Designing a minibinder for a Sphingobacterium cupin

The target is a cupin from Sphingobacterium, a member of a protein family known for its small beta barrel. The site takes in several strands, their neighboring loops and a helix near the end of the chain.

Target sequence, possibly one domain of the protein: MKTKTKNTPLSLYTALVFDKNKPLVALILETPMTKELRICLFEGVIIKDHKSPFPIVIHVQEGTMELGVEGDSFAMVKGDLICLEGGVMHNLKALENTIVRLSILKEDKLERVEQVINGN

Starting minibinder, 77 residues long: SELEEAAERLRELLANMTPEQFQEAREQLLIAFSVFGDQLDQMEDYLADFLEENYGIVFTEEQKPVMLKVLAEVLTQ

Co-folded model of the target and the binder:
């Protein structure tokens, strides 16, 4: 799905939907430097432990979730945000229906995706 | 084999995509990687759902790893 033209407002609430069994991810906004993703997490849905090679910002727009960070646990509520450095192991567990905004760097290194998937 | 047949079905689907469809699939692969990272089973589930919902192609759990490998091979070129 293509991002809209610059200088036009977008909403994190457009076509909002939750699935009780899985995270639902939508690309909401793309800038020259970042992609801004919306993750809808129904109560109890988990994004399991993983790490990313680049830093990310996790922002709770709505709801409450538990963020695991390398063995530590943080309750995050509406308005909370955190920056995780590249390589930091984390997981997300929705404690109620939760809307997360995830800011990621634009990735031009398609080779890295193939390397991770092939297991080298 | 059943895995080779699943891979061939997916390769044919990808080869018949319009440029817009191919770009969307590429973006979904990159989004899945960005959200799930090295958590391959959730990435597999996300991408399998995308393909089923948009193209009607279905993969079994045994087929999902080869589905992911074919997607990565084709969409990252």
């Amino acid at each position: 799905m293509k991002t809209k033209t610059k200088n036009t407002p977008l909403s994190l609430y457009t076509a909002l939907v939750f699935d009780k069994n899985k995270p639902l991810v939508a690309l909401i906004l793309e800038t020259p430097m970042t992609k801004e993703l919306r993750i809808c997490l129904f109560e109890g849905v988990i994004i399991k432990d993983h790490k990313s090679p680049f830093p990310i910002v996790i922002h709770v727009q709505e709801g409450t979730m538990e963020l695991g960070v390398e063995g530590d646990s943080f309750a995050m509520v509406k308005g909370d945000l955190i920056c995780l450095e590249g390589g930091v192991m984390h997981n997300l567990k929705a404690l109620e229906n939760t809307i997360v905004r995830l800011s990621i760097l634009k990735e031009d290194k398609l080779e890295r995706v193939e390397q991770v998937i092939n297991g080298n | 084999s059943e895995l080779e047949e699943a891979a061939e079905r997916l390769r044919e689907l990808l080869a018949n995509m319009t440029p817009e469809q191919f770009q969307e699939a590429r973006e979904q692969l990159l989004i899945a990687f960005s959200v799930f990272g090295d958590q391959l089973d959730q990435m597999e589930d996300y991408l399998a759902d995308f393909l089923e919902e948009n193209y009607g192609i279905v993969f079994t759990e045994e087929q999902k790893p080869v589905m992911l490998k074919v997607l990565a091979e084709v969409l990252t070129q």

The binder meets this site with helices 2, 3 and 4 and the loop between helices 2 and 3. Each design is compared with the baseline, the best sequence up to that point. All structures and binding outcomes here are predictions from modeled interfaces, not measurements.

What does S34→Q do in binder helix 2?

Prediction: Predicted affinity is about the same, so the baseline stays. Glutamine keeps serine's contact with target I104, reaches target D108, and hydrogen bonds to target K35 and the L105 backbone. Losses elsewhere may offset this: binder I31 leaves target V25, and binder D38 loses its hydrogen bond to the target K51 backbone.

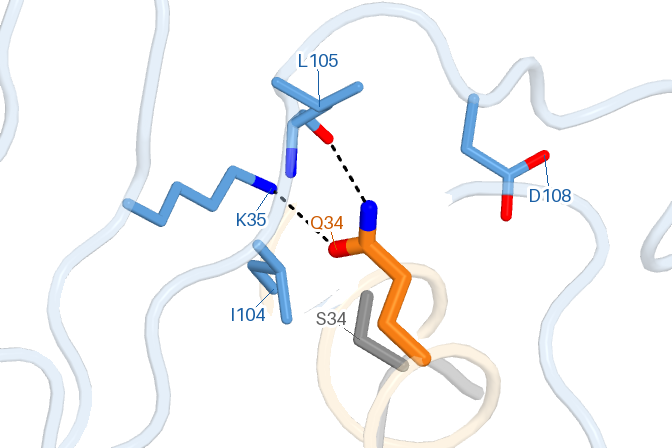
S34→Q, with the old side chain in gray, the new one in orange, and target K35, I104, L105 and D108 in blue. Throughout, dashed lines are the polar contacts of just the one model drawn; a bond that most other predictions lack is treated as absent in the text.

How does D41→W fare in helix 3?

Prediction: The swap is strongly disfavored by the calculation. The aspartate has no steady target partner, yet with tryptophan the binder cannot be placed reliably. The contacts do not explain why.

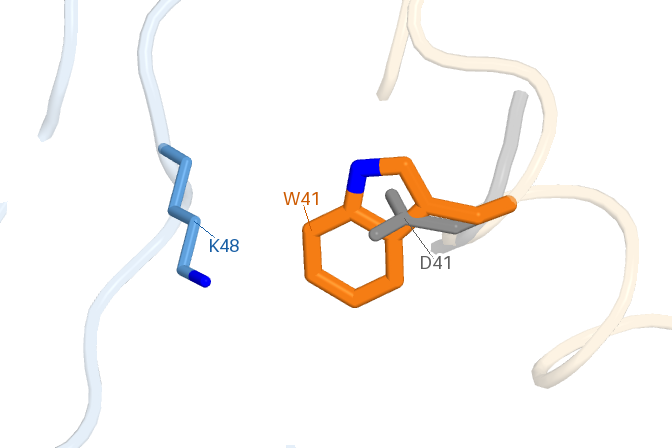
D41→W beside target K48.

What about V35→N in helix 2?

Prediction: This design is expected to be a much weaker binder. Valine rests against target V25 and I39, with a backbone hydrogen bond to target H50, while the variant has no dependable pose. A polar amide probably suits those greasy neighbors poorly.

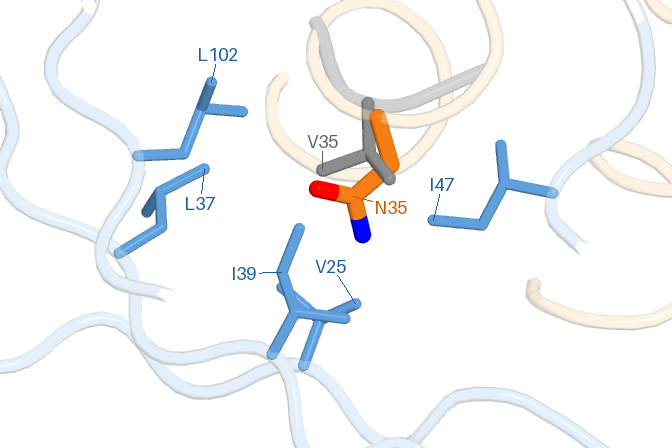
V35→N laid onto the earlier design's pose, near target V25, L37 and I39.

Does E24→V, also in helix 2, make a difference?

Prediction: It performs about like the baseline in silico. Glutamate only grazes target M1, and valine finds no lasting contact, so little changes at the interface.

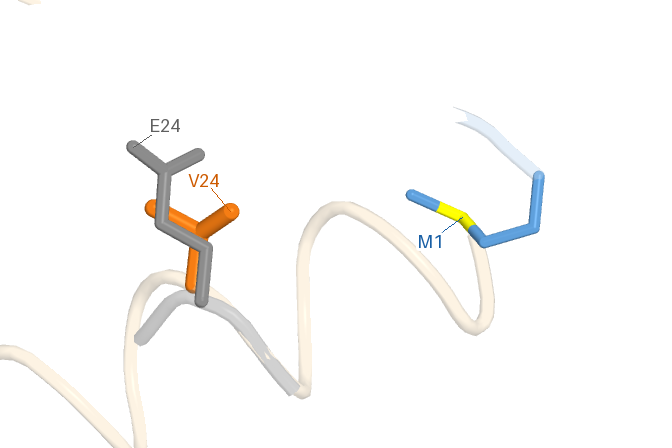
E24→V with target M1.

What happens with V35→Y/T76→W, in helices 2 and 4?

Prediction: Predicted affinity is far lower. In the baseline, binder V35 sits against the target strands and binder T76 touches target L110. With both enlarged, no reliable complex emerges. Crowding is plausible, but this pair alone cannot show which swap is responsible.

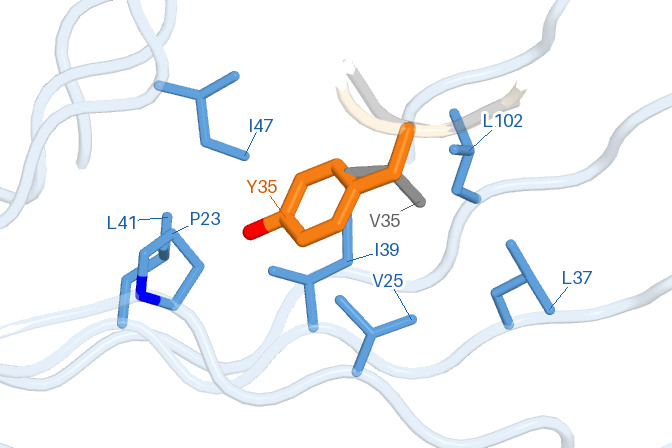
V35→Y laid onto the earlier design's pose, among target V25, I39 and I47.

How does the binder's loop respond to Q39→Y?

Prediction: The design is predicted to bind more weakly. Both side chains lie against target K48, but tyrosine gives up glutamine's hydrogen bond to the target D49 backbone. Packing alone seems a poor substitute for that polar link.

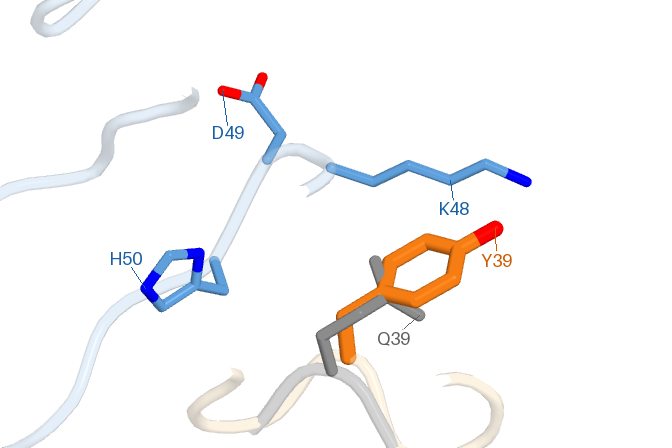
Q39→Y beside target K48, D49 and H50.

What comes of L29→M in helix 2?

Prediction: The calculation has no real preference, and leucine stays. Methionine preserves the contact with target V113 and adds target L110. Either hydrophobic side chain appears adequate against this face of the target helix.

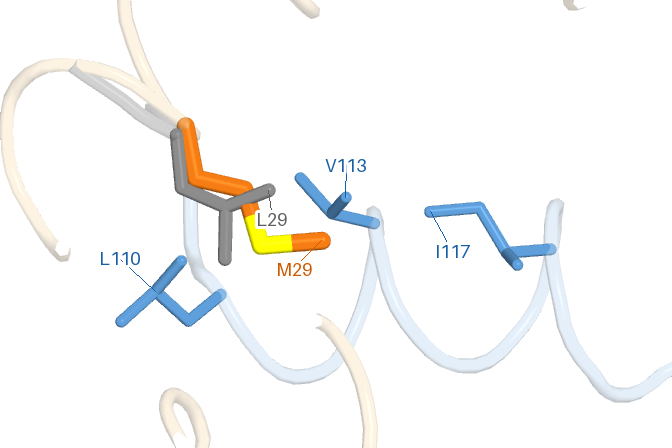
L29→M with target L110, V113 and I117.

And D38→Q in the loop?

Prediction: It underperforms by a wide margin in silico. Aspartate hydrogen bonds to the target K51 backbone, whereas the glutamine design has no trustworthy placement. A short, negatively charged side chain may matter beside this lysine, or may help shape the binder's own loop.

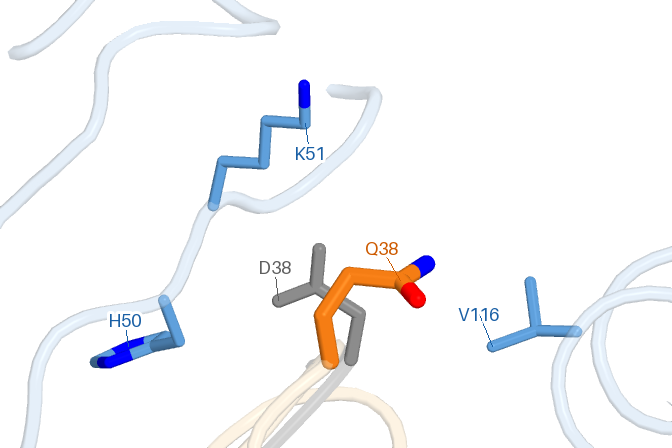
D38→Q laid onto the earlier design's pose, near target H50, K51 and V116.

What does E24→L do in helix 2?

Prediction: Expected binding is essentially unchanged. Like valine before it, leucine loses the glancing touch on target M1 and gains no steady partner. This position seems too peripheral for added hydrophobic surface to count.

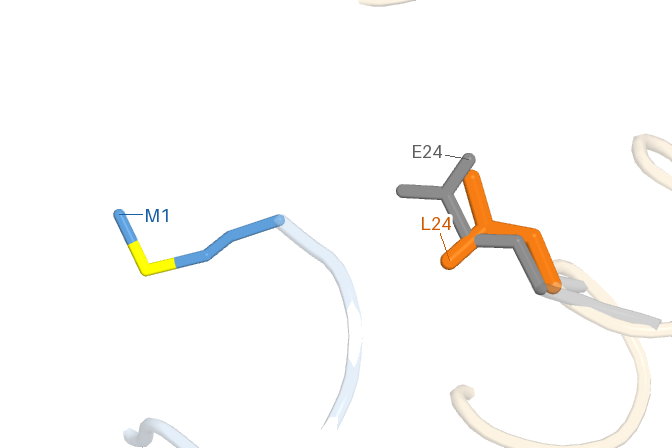
E24→L with target M1.

How does Q42→Y fare in helix 3?

Prediction: Predicted affinity is lower. Glutamine hydrogen bonds to the backbone of target I46 and K48 and leans on K48. Tyrosine keeps the I46 bond but lies against target K22 and P23 instead.

Other contacts shift too. Binder E27 and I31 reach target K35, I31 leaves target V25, binder F36 trades target I47 for V25, and binder D38 loses its bond to target K51. The new packing apparently fails to repay the lost links to the target backbone.

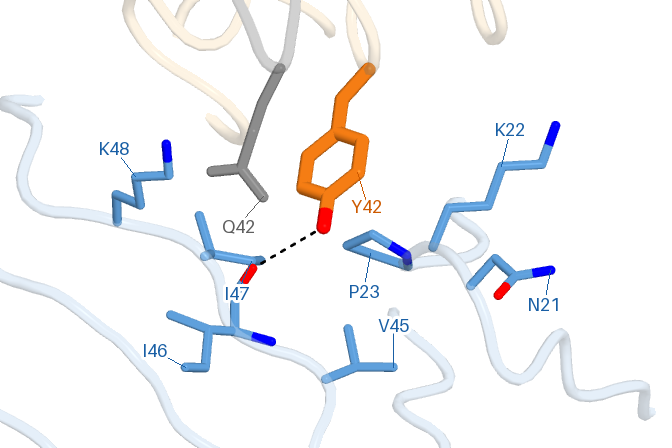
Q42→Y among target K22, P23, I46 and K48.

What does V35→Y do on its own?

Prediction: The calculation strongly disfavors it. Valine's fit against target V25 and I39 again gives way to an uncertain pose, so this swap is damaging even without T76→W. Together with the asparagine result, it suggests that the position needs a side chain both compact and nonpolar.

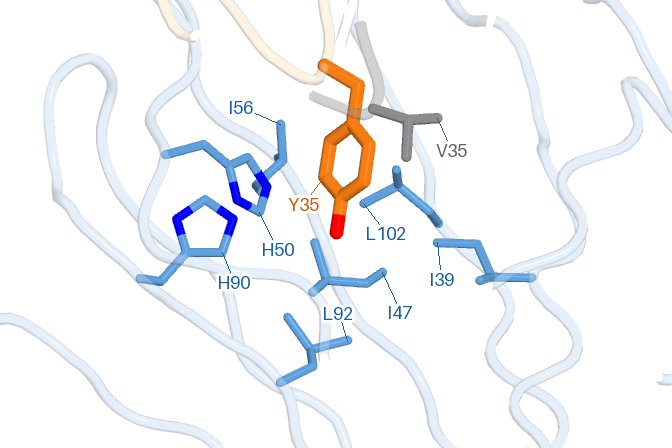
V35→Y with target I39, I47, H50 and L102.

What about Q42→W/K69→H, in helices 3 and 4?

Prediction: This pair is expected to make a weaker binder. Tryptophan contacts target K22, P23, I46 and I47 but makes none of glutamine's backbone hydrogen bonds, and the surrounding contacts shift as they do with tyrosine. Histidine packs and hydrogen bonds with target N118, which lysine only brushes. The resemblance to Q42→Y points toward position 42, though neither swap is isolated.

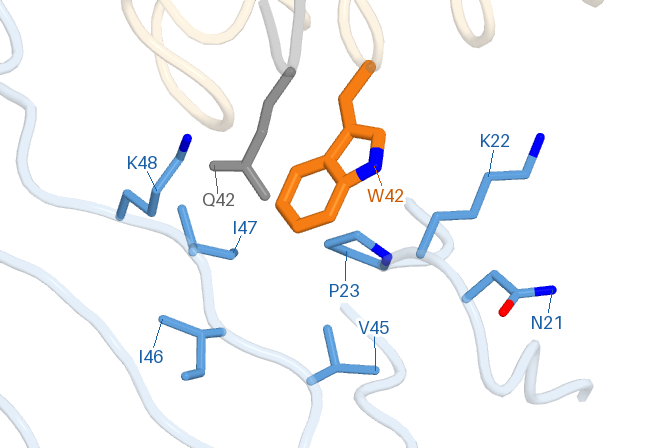
Q42→W among target K22, P23, I46 and I47.

What happens with Q39→N in the loop?

Prediction: The design is predicted to bind more tightly and becomes the baseline. Asparagine, one carbon shorter, keeps the hydrogen bond to the target D49 backbone while letting go of target K48. Binder D38 gains packing and a salt bridge with target K51, and binder F33 reaches target F54. The shorter amide may let the loop settle closer while preserving the bond that tyrosine loses.

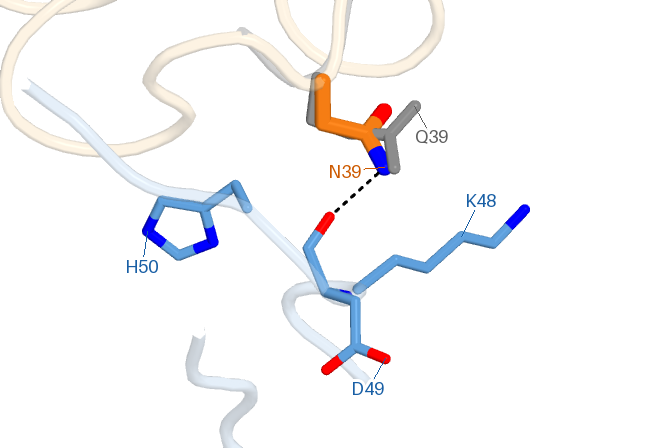
Q39→N beside target K48, D49 and H50.

How does L29→R/D38→R fare, in helix 2 and the loop?

Prediction: Predicted affinity falls steeply. In the baseline, binder L29 touches target V113, and binder D38 holds target K51 through hydrogen bonds, packing and a salt bridge. The variant cannot be positioned with confidence. Arginine at 38 could repel the lysine, and arginine at 29 brings charge to a nonpolar contact, so either may contribute.

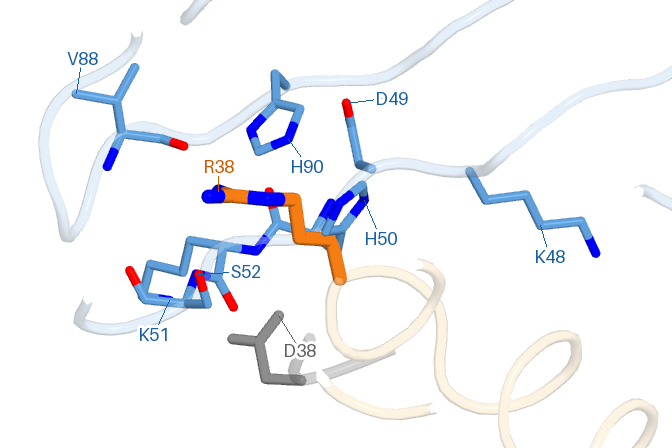
D38→R laid onto the earlier design's pose, near target D49, H50 and K51.

What follows from F36→A/K69→D, in helices 2 and 4?

Prediction: The design underperforms badly in silico. Phenylalanine lies against target P23 and I47, while alanine only skims target H50. Position 69 scarcely meets the target before or after. Binder T76 gains a hydrogen bond to target E114, but binder E27, F33 and Q42 lose links to target K35, F54 and I46, respectively. Removing the ring is the likelier cause, although the pair leaves that unproven.

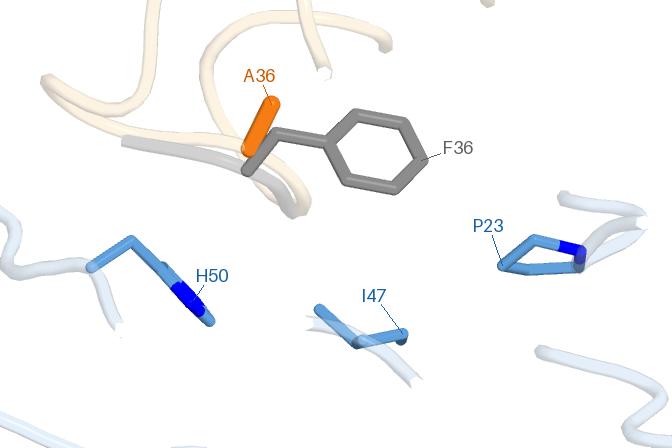
F36→A with target P23, I47 and H50.

What about two loop swaps together, D38→W/N39→S?

Prediction: Much weaker binding is expected. Tryptophan still touches target K51 but lacks aspartate's salt bridge and hydrogen bonds, and serine loses the bond to the target D49 backbone. Binder I31, V35 and M43 also lose hydrophobic contacts. Gains elsewhere, including salt bridges from binder E27 to target K2 and binder D41 to target K48, apparently cannot compensate. The two swaps' effects cannot be separated here.

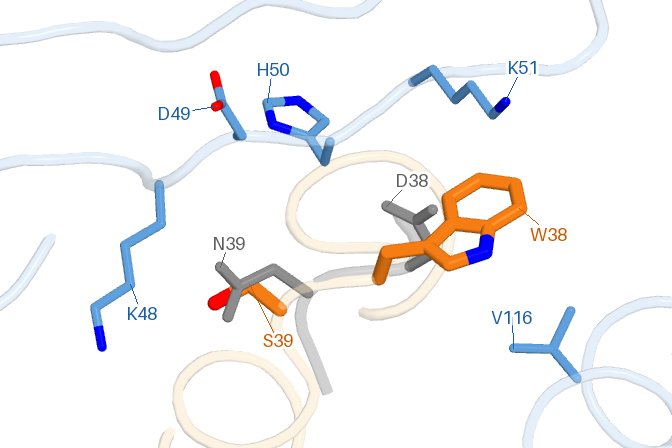
D38→W/N39→S beside target K48, D49, H50 and K51.

What does L30→E/Y46→H do, in helices 2 and 3?

Prediction: The pair is favored by the calculation, and both swaps join N39 in the baseline. Leucine contacts target L110, while glutamate forms a salt bridge with target K35. Histidine rests on target V25, as tyrosine does.

Elsewhere, binder F36 gains target V25, and binder N39 adds packing and a backbone hydrogen bond at target K48. Binder F33 leaves target P53 and F54, and binder V35 leaves target I39. The new charge pair is an appealing explanation, but neither swap is tested alone.

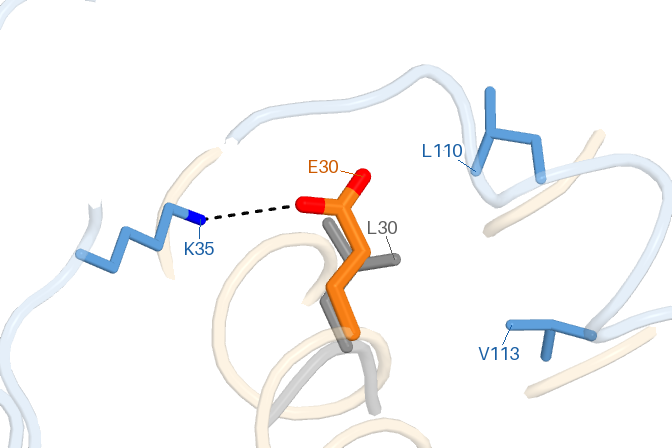
L30→E with target K35, L110 and V113.

How does F33→L fare in helix 2?

Prediction: It outperforms the baseline in silico and is kept. Leucine touches target R112, V113 and V116, just as phenylalanine does. Around it, binder S34 gains a hydrogen bond to target D108, binder L40 meets target I117, and binder A72 moves from target I117 to V113. The smaller side chain may let the binder seat more snugly against the target helix.

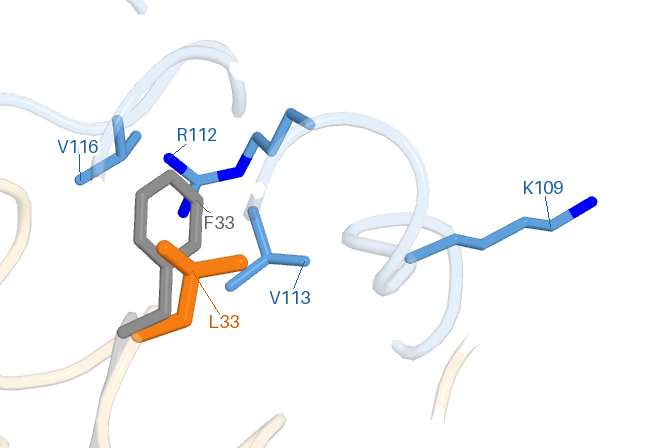
F33→L with target K109, R112, V113 and V116.

The best design overall carries L30→E/F33→L/Q39→N/Y46→H. It is predicted to bind far more tightly than the starting design, and its interface is modeled with confidence.

Final sequence: SELEEAAERLRELLANMTPEQFQEAREQLEIALSVFGDNLDQMEDHLADFLEENYGIVFTEEQKPVMLKVLAEVLTQ

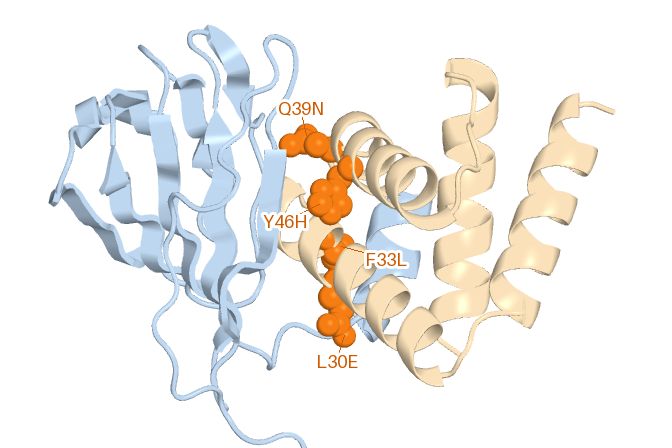
The whole final complex, with the target in pale blue, the binder in pale orange, and side chains that differ from the start as orange spheres.

What does this cupin want from a binder? The predictions favor hydrophobic side chains of well-matched size on two surfaces. Binder I31, V35 and F36 cover the patch formed by target P23, V25, L37 and I47, with compact valine preferred at 35 and a large ring probably useful at 36. Binder L29, L33, L40, L68, A72 and T76 meet the target helix, where leucine is favored over phenylalanine at 33 and methionine serves as well as leucine at 29.

Around those surfaces, the predictions favor precise polar contacts: amides at binder N39 and Q42 that bond to the target's loop backbone, and acids facing its lysines. Binder E30, favored together with H46, pairs with target K35, while binder D41 and D49 pair with target K48 and K22. Binder D38 is not among the final model's main contacts, but every design that replaces it is strongly disfavored.

The predictions argue against a polar or bulky residue at binder position 35, large aromatics at 39, 41 or 42, and trading hydrogen bonds to the target backbone for extra packing.